# Design review: a minibinder for a bacterial polyketide cyclase/dehydrase

This site on a bacterial polyketide cyclase/dehydrase mixes exposed aromatic rings, charged side chains and a strand with backbone groups open to hydrogen bonding. A binder has to cover the nonpolar surface while compensating any polar group that it takes out of water. Every structure and outcome here reflects a prediction model's view of the interface, and none is a laboratory measurement.

Target sequence: MALTDGMDLDPANVVRSERVEIDAPAAIVWEILTDFANYKAWNPFCIDCDSRLEIGAAVNMKLASYTVPGQVVDNVEYICAIEPERLISWELPFMEIWPYPARRDQIIEPLGPDRCAYNSTDAFFGDNGIHVMRFCGDWVKRAFDDTARALKARAEAIHSERKAA

Starting binder: MALSDLDKEEKKKQLKAIAKEARRIAEEKDEFTDEDIKFIKMYLLRMALQNGFTKEQALEIIKS

In silico complex, binder last:
């Protein structure tokens, strides 16, 4: 059970990426999302990632700053949901030294054997969620949209290459 | 290079740039409350502490 389960959440404090439709199977999108070492090859936001596909594993990220372009900042969250070909999620729980719990969901919707859709969300829980949303929401939206578009492009390229081989 | 990979002088320079931009954003959104400013300060403080600065050093970086 995730550390953020049961926390109060105002729907206004959820950022959602655009929904991209992808001409590739959900399995290929899943493969890309769980191939953490290769995020640097395609992901415009999470330009480096170190993790293991295991509940509770640290997701050590290097993120391109949307606040000061050209800078790269570190972030860590912890895997809290794994549903093969459907969902991968990570979270940061409430802590007294950092009372801003959040959860990112990356959602795959199968649409057929060679098609799927993807979107992602960042939910900012509790009484403090509005403050995260007000400062971060606009750039998180841009970062997540960029990620969705890049994921679509990579998945379609991989699918096309495998069909041609 | 990520912030964590830089030497201490370059870390300070980049943290100051982040603090300056955060201040600009806060001033641009005149609806920001004291609690919004608190989040921004805690965000900057956490980043500085994770990069080997003392609380005193971090507060000085944030103020500049």
């Amino acid at each position: 059970m995730a550390l953020t389960d049961g926390m109060d959440l105002d729907p206004a404090n959820v950022v959602r990426s655009e929904r991209v439709e992808i001409d590739a199977p959900a399995a290929i999108v899943w493969e890309i999302l769980t191939d953490f070492a290769n995020y640097k090859a395609w992901n415009p936001f999470c330009i480096d990632c170190d993790s293991r596909l295991e509940i509770g594993a640290a997701v050590n990220m290097k993120l391109a700053s949307y606040t000061v372009p050209g800078q790269v900042v570190d972030n860590v969250e912890y895997i809290c949901a794994i549903e093969p070909e459907r969902l991968i999620s990570w979270e940061l729980p409430f802590m007294e030294i950092w009372p801003y719990p959040a959860r990112r969901d990356q959602i795959i919707e199968p649409l057929g054997p060679d098609r799927c859709a993807y979107n992602s969300t960042d939910a900012f829980f509790g009484d403090n969620g509005i403050h995260v949303m007000r400062f971060c929401g606009d750039w998180v939206k841009r970062a997540f949209d960029d990620t969705a578009r890049a994921l679509k492009a990579r998945a379609e390229a991989i699918h096309s290459e495998r069909k041609a081989a | 290079m990520a912030l964590s990979d830089l030497d201490k002088e370059e870390k300070k320079k980049q943290l100051k740039a982040i603090a300056k931009e955060a201040r600009r954003i806060a001033e641009e959104k005149d609806e920001f409350t004291d609690e919004d400013i608190k989040f921004i300060k805690m965000y900057l403080l956490r980043m500085a502490l994770q990069n080997g600065f003392t609380k005193e050093q971090a507060l000085e970086i944030i103020k500049s």

The 64-residue binder lays its N-terminal tail along target V72 and D74. Its first helix runs from target Q71 toward F135, and its second faces target W98, Y100 and the helix bearing H131 and F135. Each mutant is made from, and compared with, the template, meaning the best design so far.

## E21->A/D30->G/R46->H

Binder E21, in the first helix, rests on target T67 and V68, and R46, in the second, lies against target W98. Loop residue D30 has no lasting contact. Predicted binding versus the template is much weaker.

A21 keeps only target T67, H46 still meets W98, and the tail loses its contacts with target V72. Smaller side chains and a more flexible loop may loosen the fit, but the effects cannot be separated.

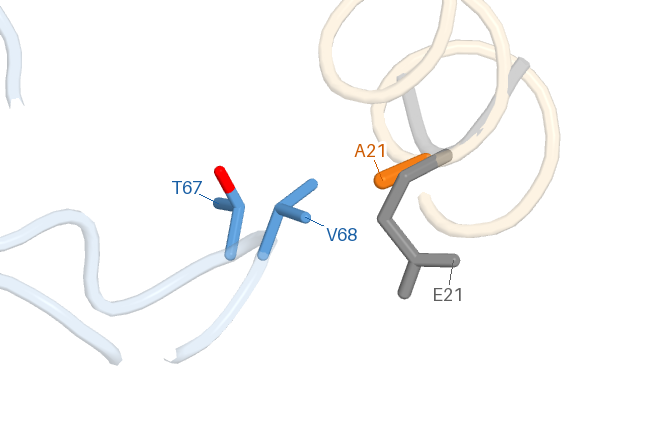
E21->A near target T67 and V68, with the old side chain gray, the new one orange and target residues blue. Dashes in these pictures mark polar contacts in a single prediction; the discussion ignores those that don't recur across predictions.

## F39->I/M42->F/R46->Y

In the second helix, binder F39 sits among target W98, Y100, H131, V132, F135 and C136, while M42 touches target P99 and Y100, and R46 touches W98. The model suggests that this mutant binds far less strongly than the template.

Both new rings reach target I97, but I39 misses target C136, and the first helix loses packing against target V68 and F135. Redistributing bulk on one helix may unseat the other.

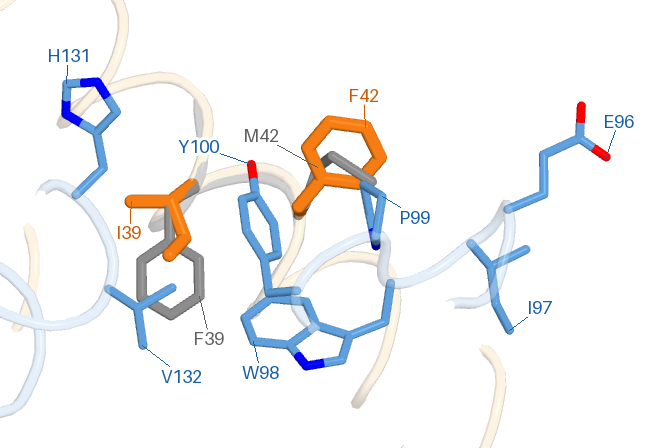
F39->I/M42->F with target residues including W98, Y100 and H131.

## Q14->E/I18->A/Q50->K

In the first helix, binder Q14 makes a backbone hydrogen bond to target Q71, and I18 contacts target V68 and Q71. Q50, in the second, has no steady partner. Predicted affinity decreases relative to the template.

E14 keeps its contacts, A18 hardly reaches the target, and K50 bonds to the backbone of target D74. The tail again releases target V72, and these losses plausibly outweigh the new bond.

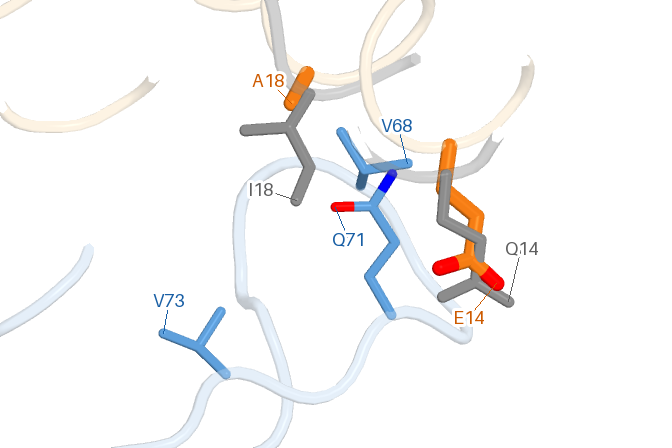
Q14->E/I18->A beside target V68, Q71 and V73.

## E31->D

Binder E31, in the loop between the helices, only grazes target R134. With this substitution, binding would probably improve, and the mutant becomes the template.

D31 forms a salt bridge and a backbone hydrogen bond with target R134. Aspartate has the same charge as glutamate with one methylene fewer, so the gain likely comes from better placement against the arginine.

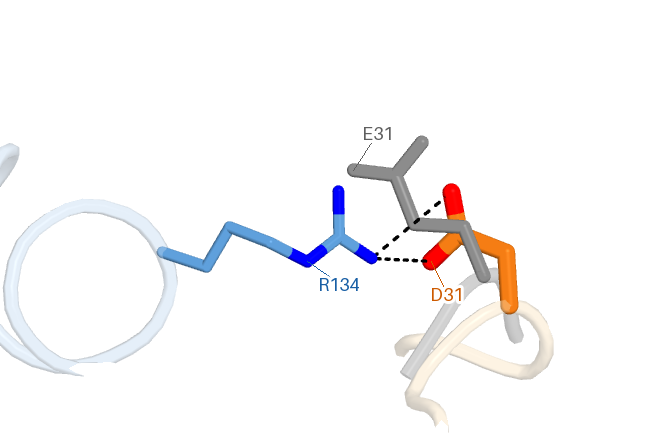
E31->D beside target R134.

## D31->W/I40->M/Y43->Q

Binder D31 pairs with target R134. In the second helix, I40 and Y43 touch target F135, and Y43 also meets W98. Computed binding is about equivalent to that of the template, which is retained.

W31 lies against target R134, M40 keeps F135, and Q43 keeps only W98. Binder I25 loses target F135, while M47 gains V73. An indole against arginine may partly replace the salt bridge.

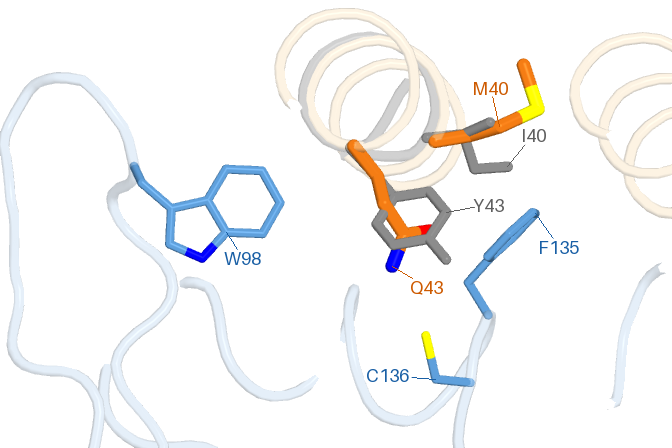
I40->M/Y43->Q near target W98, F135 and C136.

## F39->Y/M42->Q/R46->H

Binder F39 occupies the target's aromatic cluster, M42 now touches target W98, P99 and Y100, and R46 leans on W98. This mutant is predicted to bind far less strongly than the template.

Only the contact between position 42 and target P99 disappears, which hardly explains so large a drop. Replacement of binder R46 recurs among the poor mutants, though never alone.

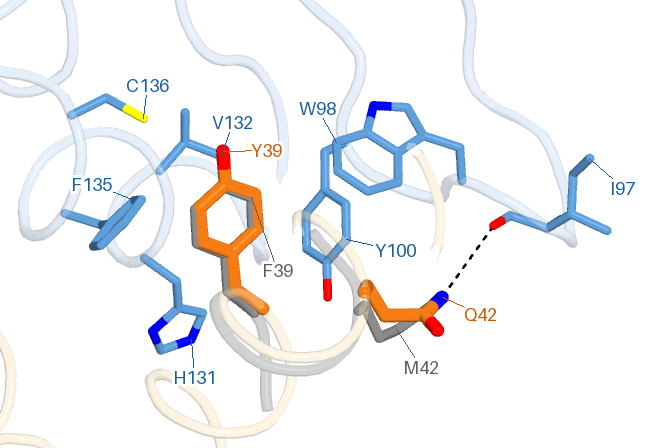
F39->Y/M42->Q among target residues including W98, Y100 and F135.

## E35->G

Binder E35, early in the second helix, rests against target H131. Modelled affinity is maintained, and the template stays.

G35 scarcely meets the histidine, but binder D36 gains a backbone hydrogen bond to it. Either the glutamate contributes little or the new bond makes up for it.

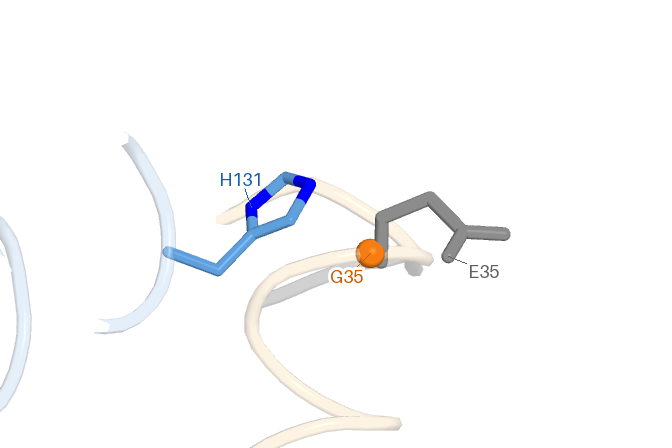
E35->G beside target H131.

## E21->Y/D31->Q/R46->E

Binder E21 contacts target T67 and V68, D31 pairs with target R134, and R46 touches target W98. With these substitutions, predicted binding is compromised.

The binder adopts a different pose. Y21 reaches target P99 and the E96 backbone, E46 meets target V73, and Q31 has no stable partner. Removing a salt bridge and reversing a charge may both contribute, but the rearrangement obscures individual effects.

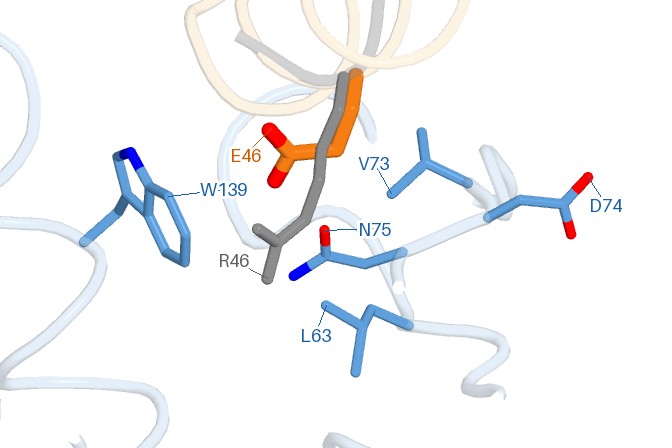
R46->E near target V73, D74 and W139, with the old binder laid onto the new pose.

## Q14->E

Binder Q14 lies against target Q71 and makes a backbone hydrogen bond to it. Predicted binding versus the template is much weaker.

E14 still touches target Q71 but loses the bond, and the tail comes off target V72, as in the earlier mutant containing E14. The two side chains are similar in shape, so the added charge or missing amide donor is the likely cause.

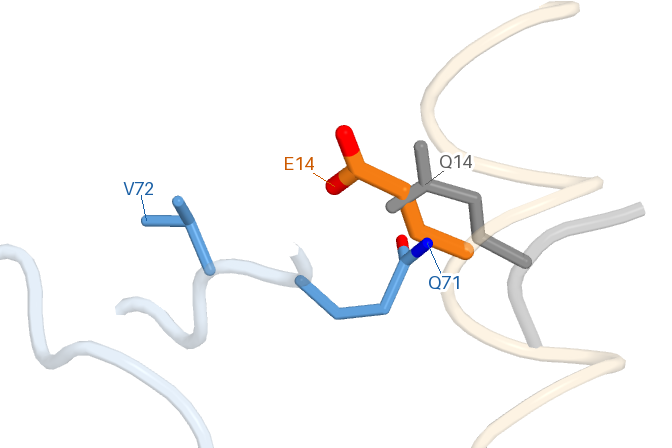
Q14->E near target Q71 and V72.

## A2->H

Binder A2, in the tail, nestles against target K62 and V72. In the model, this mutant binds far less strongly than the template.

H2 finds no steady contact, and binder L3 and S4 lose their hydrogen bonds to target V72 and D74. The ring is probably too large for this spot and displaces its neighbours from the strand.

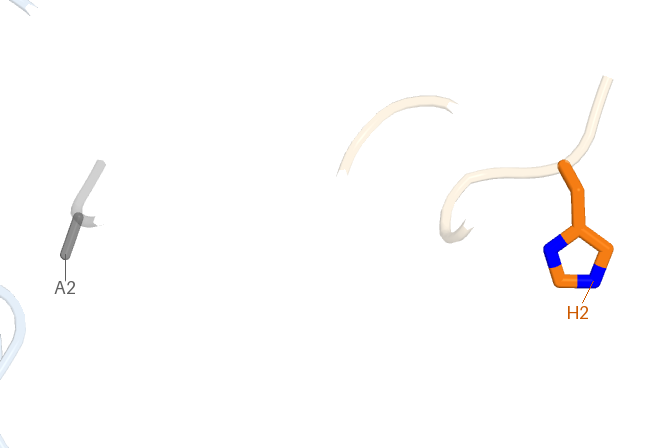
A2->H with the old binder laid onto the new pose and no target residue close enough to draw.

## A17->I/I18->M/M42->D

In the first helix, binder A17 only brushes target V68 and Q71, and I18 touches Q71. M42 covers target W98, P99 and Y100. Predicted affinity increases, and this mutant becomes the template.

I17 packs against target V68, M18 makes only glancing contacts, and D42 hydrogen bonds to target Y100 while still touching W98. Binder L3 and Q14 make new contacts with target Q71, though Y43 loses target F135. Branched aliphatic packing and an acceptor for the tyrosine are both plausible gains, but neither is isolated.

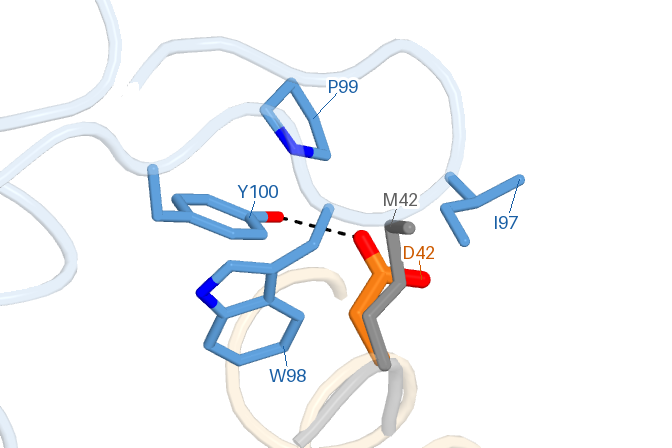
M42->D beside target I97, W98, P99 and Y100.

## K29->R/E35->G/F39->Y

Binder K29, ending the first helix, forms a salt bridge with target D138. E35 touches target H131, and F39 fills the aromatic cluster. Predicted binding is essentially untouched, so the template stays.

R29 gives up the bridge and sits near the like charge of target R134, while Y39 keeps all the phenylalanine's partners. Binder D36 again gains a backbone bond to target H131. The cluster apparently accepts a hydroxyl, and the lost bridge seems dispensable in this combination.

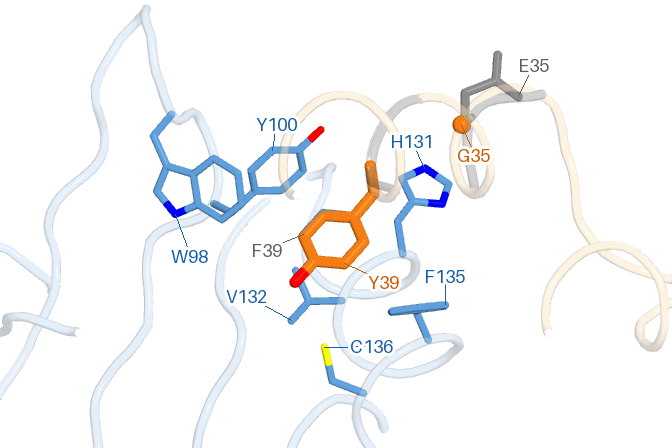
E35->G/F39->Y with target residues including W98, Y100, H131 and F135.

## L3->I/D5->E/E35->G

Binder L3 touches target Q71 and pairs backbone to backbone with V72. D5 forms a salt bridge with target K62, and E35 meets target H131. Computed binding versus the template is much weaker.

The tail loses its hold from position 2 through 5, and G35 barely reaches target H131. Binder R46 gains bonds to target D74 and N75, which apparently cannot replace the tail. Branching at position 3 or extra length at position 5 could spoil its fit.

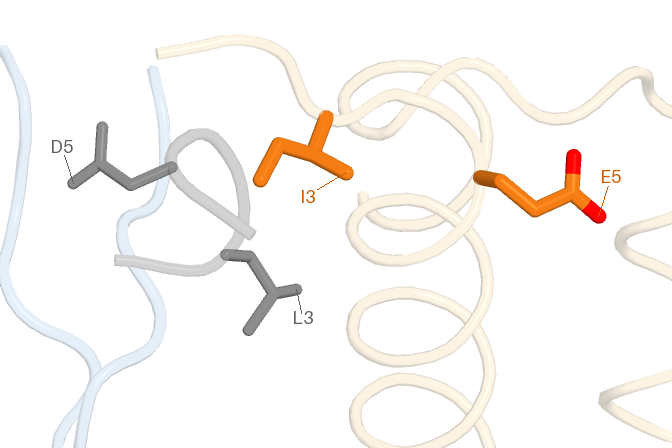
L3->I/D5->E with the old binder laid onto the new pose and no target residue close enough to draw.

## L3->F/I25->V/E35->R

Binder L3 lies along target Q71 and V72, I25 in the first helix spans target T67 and F135, and E35 touches target H131. This mutant is expected to bind about as strongly as the template, which is kept.

F3 preserves the backbone bond and adds target V73, V25 loses target T67, and R35 hydrogen bonds to target N128. Small gains and losses may cancel.

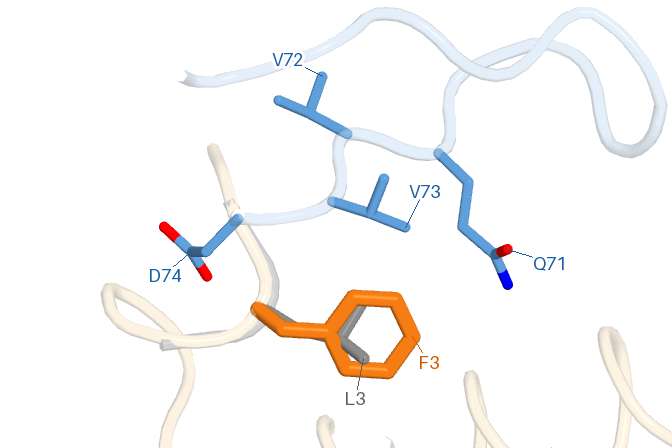
L3->F beside target Q71, V72, V73 and D74.

## M1->Y/L3->F/F32->L

Binder M1 grazes target V72, L3 bonds to that residue's backbone, and loop residue F32 covers target R134 and F135. Modelled affinity decreases relative to the template.

Y1 reaches target W98, F3 touches target Q71 and V73 without the backbone bond, and L32 only skims target R134. Since F3 is tolerated in the previous mutant, a tail shifted by Y1 or the missing ring at position 32 is the likelier cause.

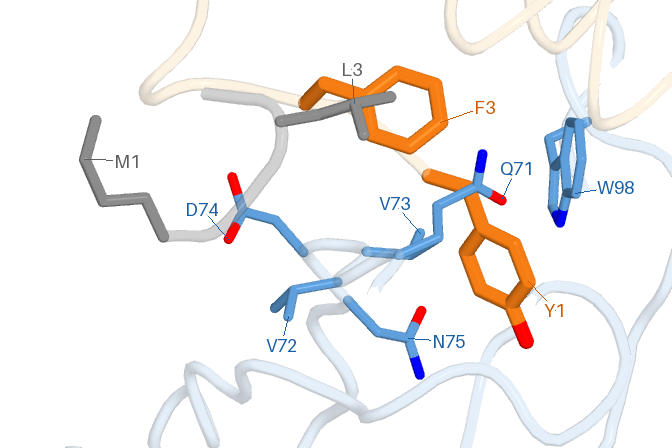
M1->Y/L3->F near target residues including Q71, V72, V73 and W98.

## Q14->L

In this template, binder Q14 hydrogen bonds to target Q71 through both backbone and side chain. With leucine here, binding is predicted to be severely compromised.

L14 hardly contacts target Q71, and the tail loses its packing there, a bond to target D74 and the salt bridge to target K62. With both an acid and a hydrocarbon faring poorly, the neutral amide appears to help position the tail.

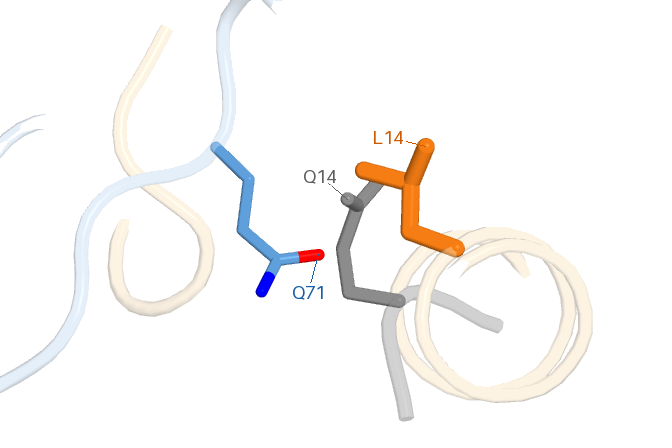
Q14->L beside target Q71.

## E35->G on the current template

Binder E35 still rests on target H131, now in the design carrying I17, M18 and D42. Predicted binding is about equivalent, and the template is unchanged.

As before, glycine nearly loses the contact while binder D36 adds a backbone bond to target H131. The repeat supports a minor role for this side chain.

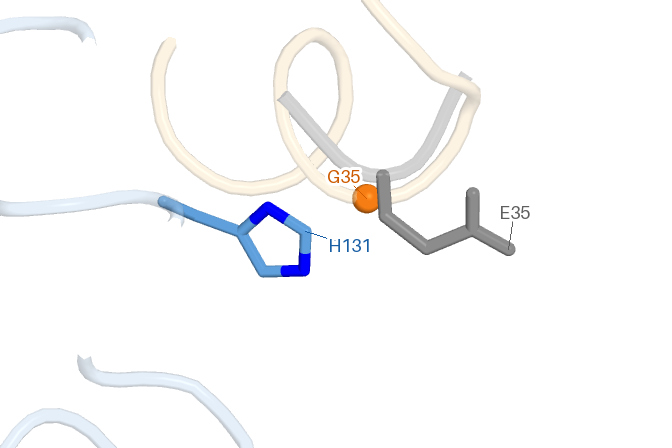
E35->G next to target H131.

## L3->I

Binder L3 touches target Q71 and shares a backbone hydrogen bond with target V72. The model suggests that this mutant binds about as strongly as the template, which stays.

I3 keeps both interactions, although binder S4 loses its backbone bond to target D74. Because L3->I and E35->G are each neutral alone, D5->E is the likely source of their triple mutant's decline, by itself or in combination.

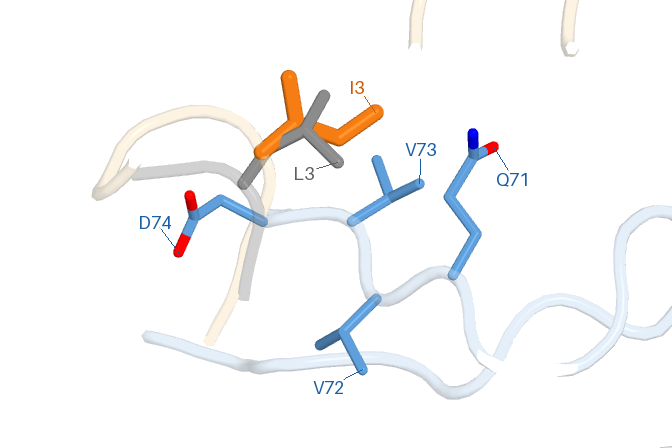
L3->I beside target Q71, V72, V73 and D74.

## The design carrying A17->I/I18->M/E31->D/M42->D

The best design overall carries these four substitutions and is predicted to bind far more strongly than the starting binder.

Final sequence: MALSDLDKEEKKKQLKIMAKEARRIAEEKDDFTDEDIKFIKDYLLRMALQNGFTKEQALEIIKS

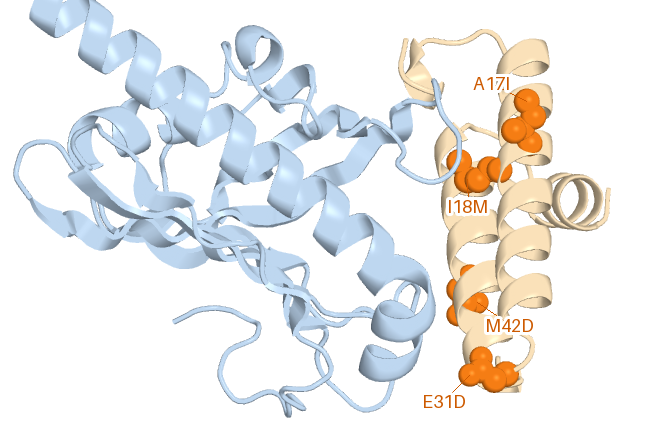
The final complex, with the target pale blue, the binder pale orange and side chains that differ from the start as orange spheres.

The predictions favor a binder tail held along the target strand: a small alanine at position 2, a backbone bond from position 3 to target V72, serine at 4 beside target D74, and aspartate at 5 against target K62. Position 3 accepts leucine, isoleucine and, in one combination, phenylalanine. Binder position 14 favors glutamine facing target Q71.

Across the aromatic surface, the favored designs keep rings at binder positions 32 and 39 and arginine at 46, although that evidence comes from combined substitutions. Aspartate at 31 suits target R134 better than glutamate does. Isoleucine at 17 against target V68 and aspartate at 42 against target Y100 are favored as a set with M18, while binder position 35 is permissive.

The predictions argue against bulk at binder position 2, glutamate or leucine at 14, and probably a longer acid at 5. Each of these accompanies a loosened tail, and new contacts elsewhere do not make up for it.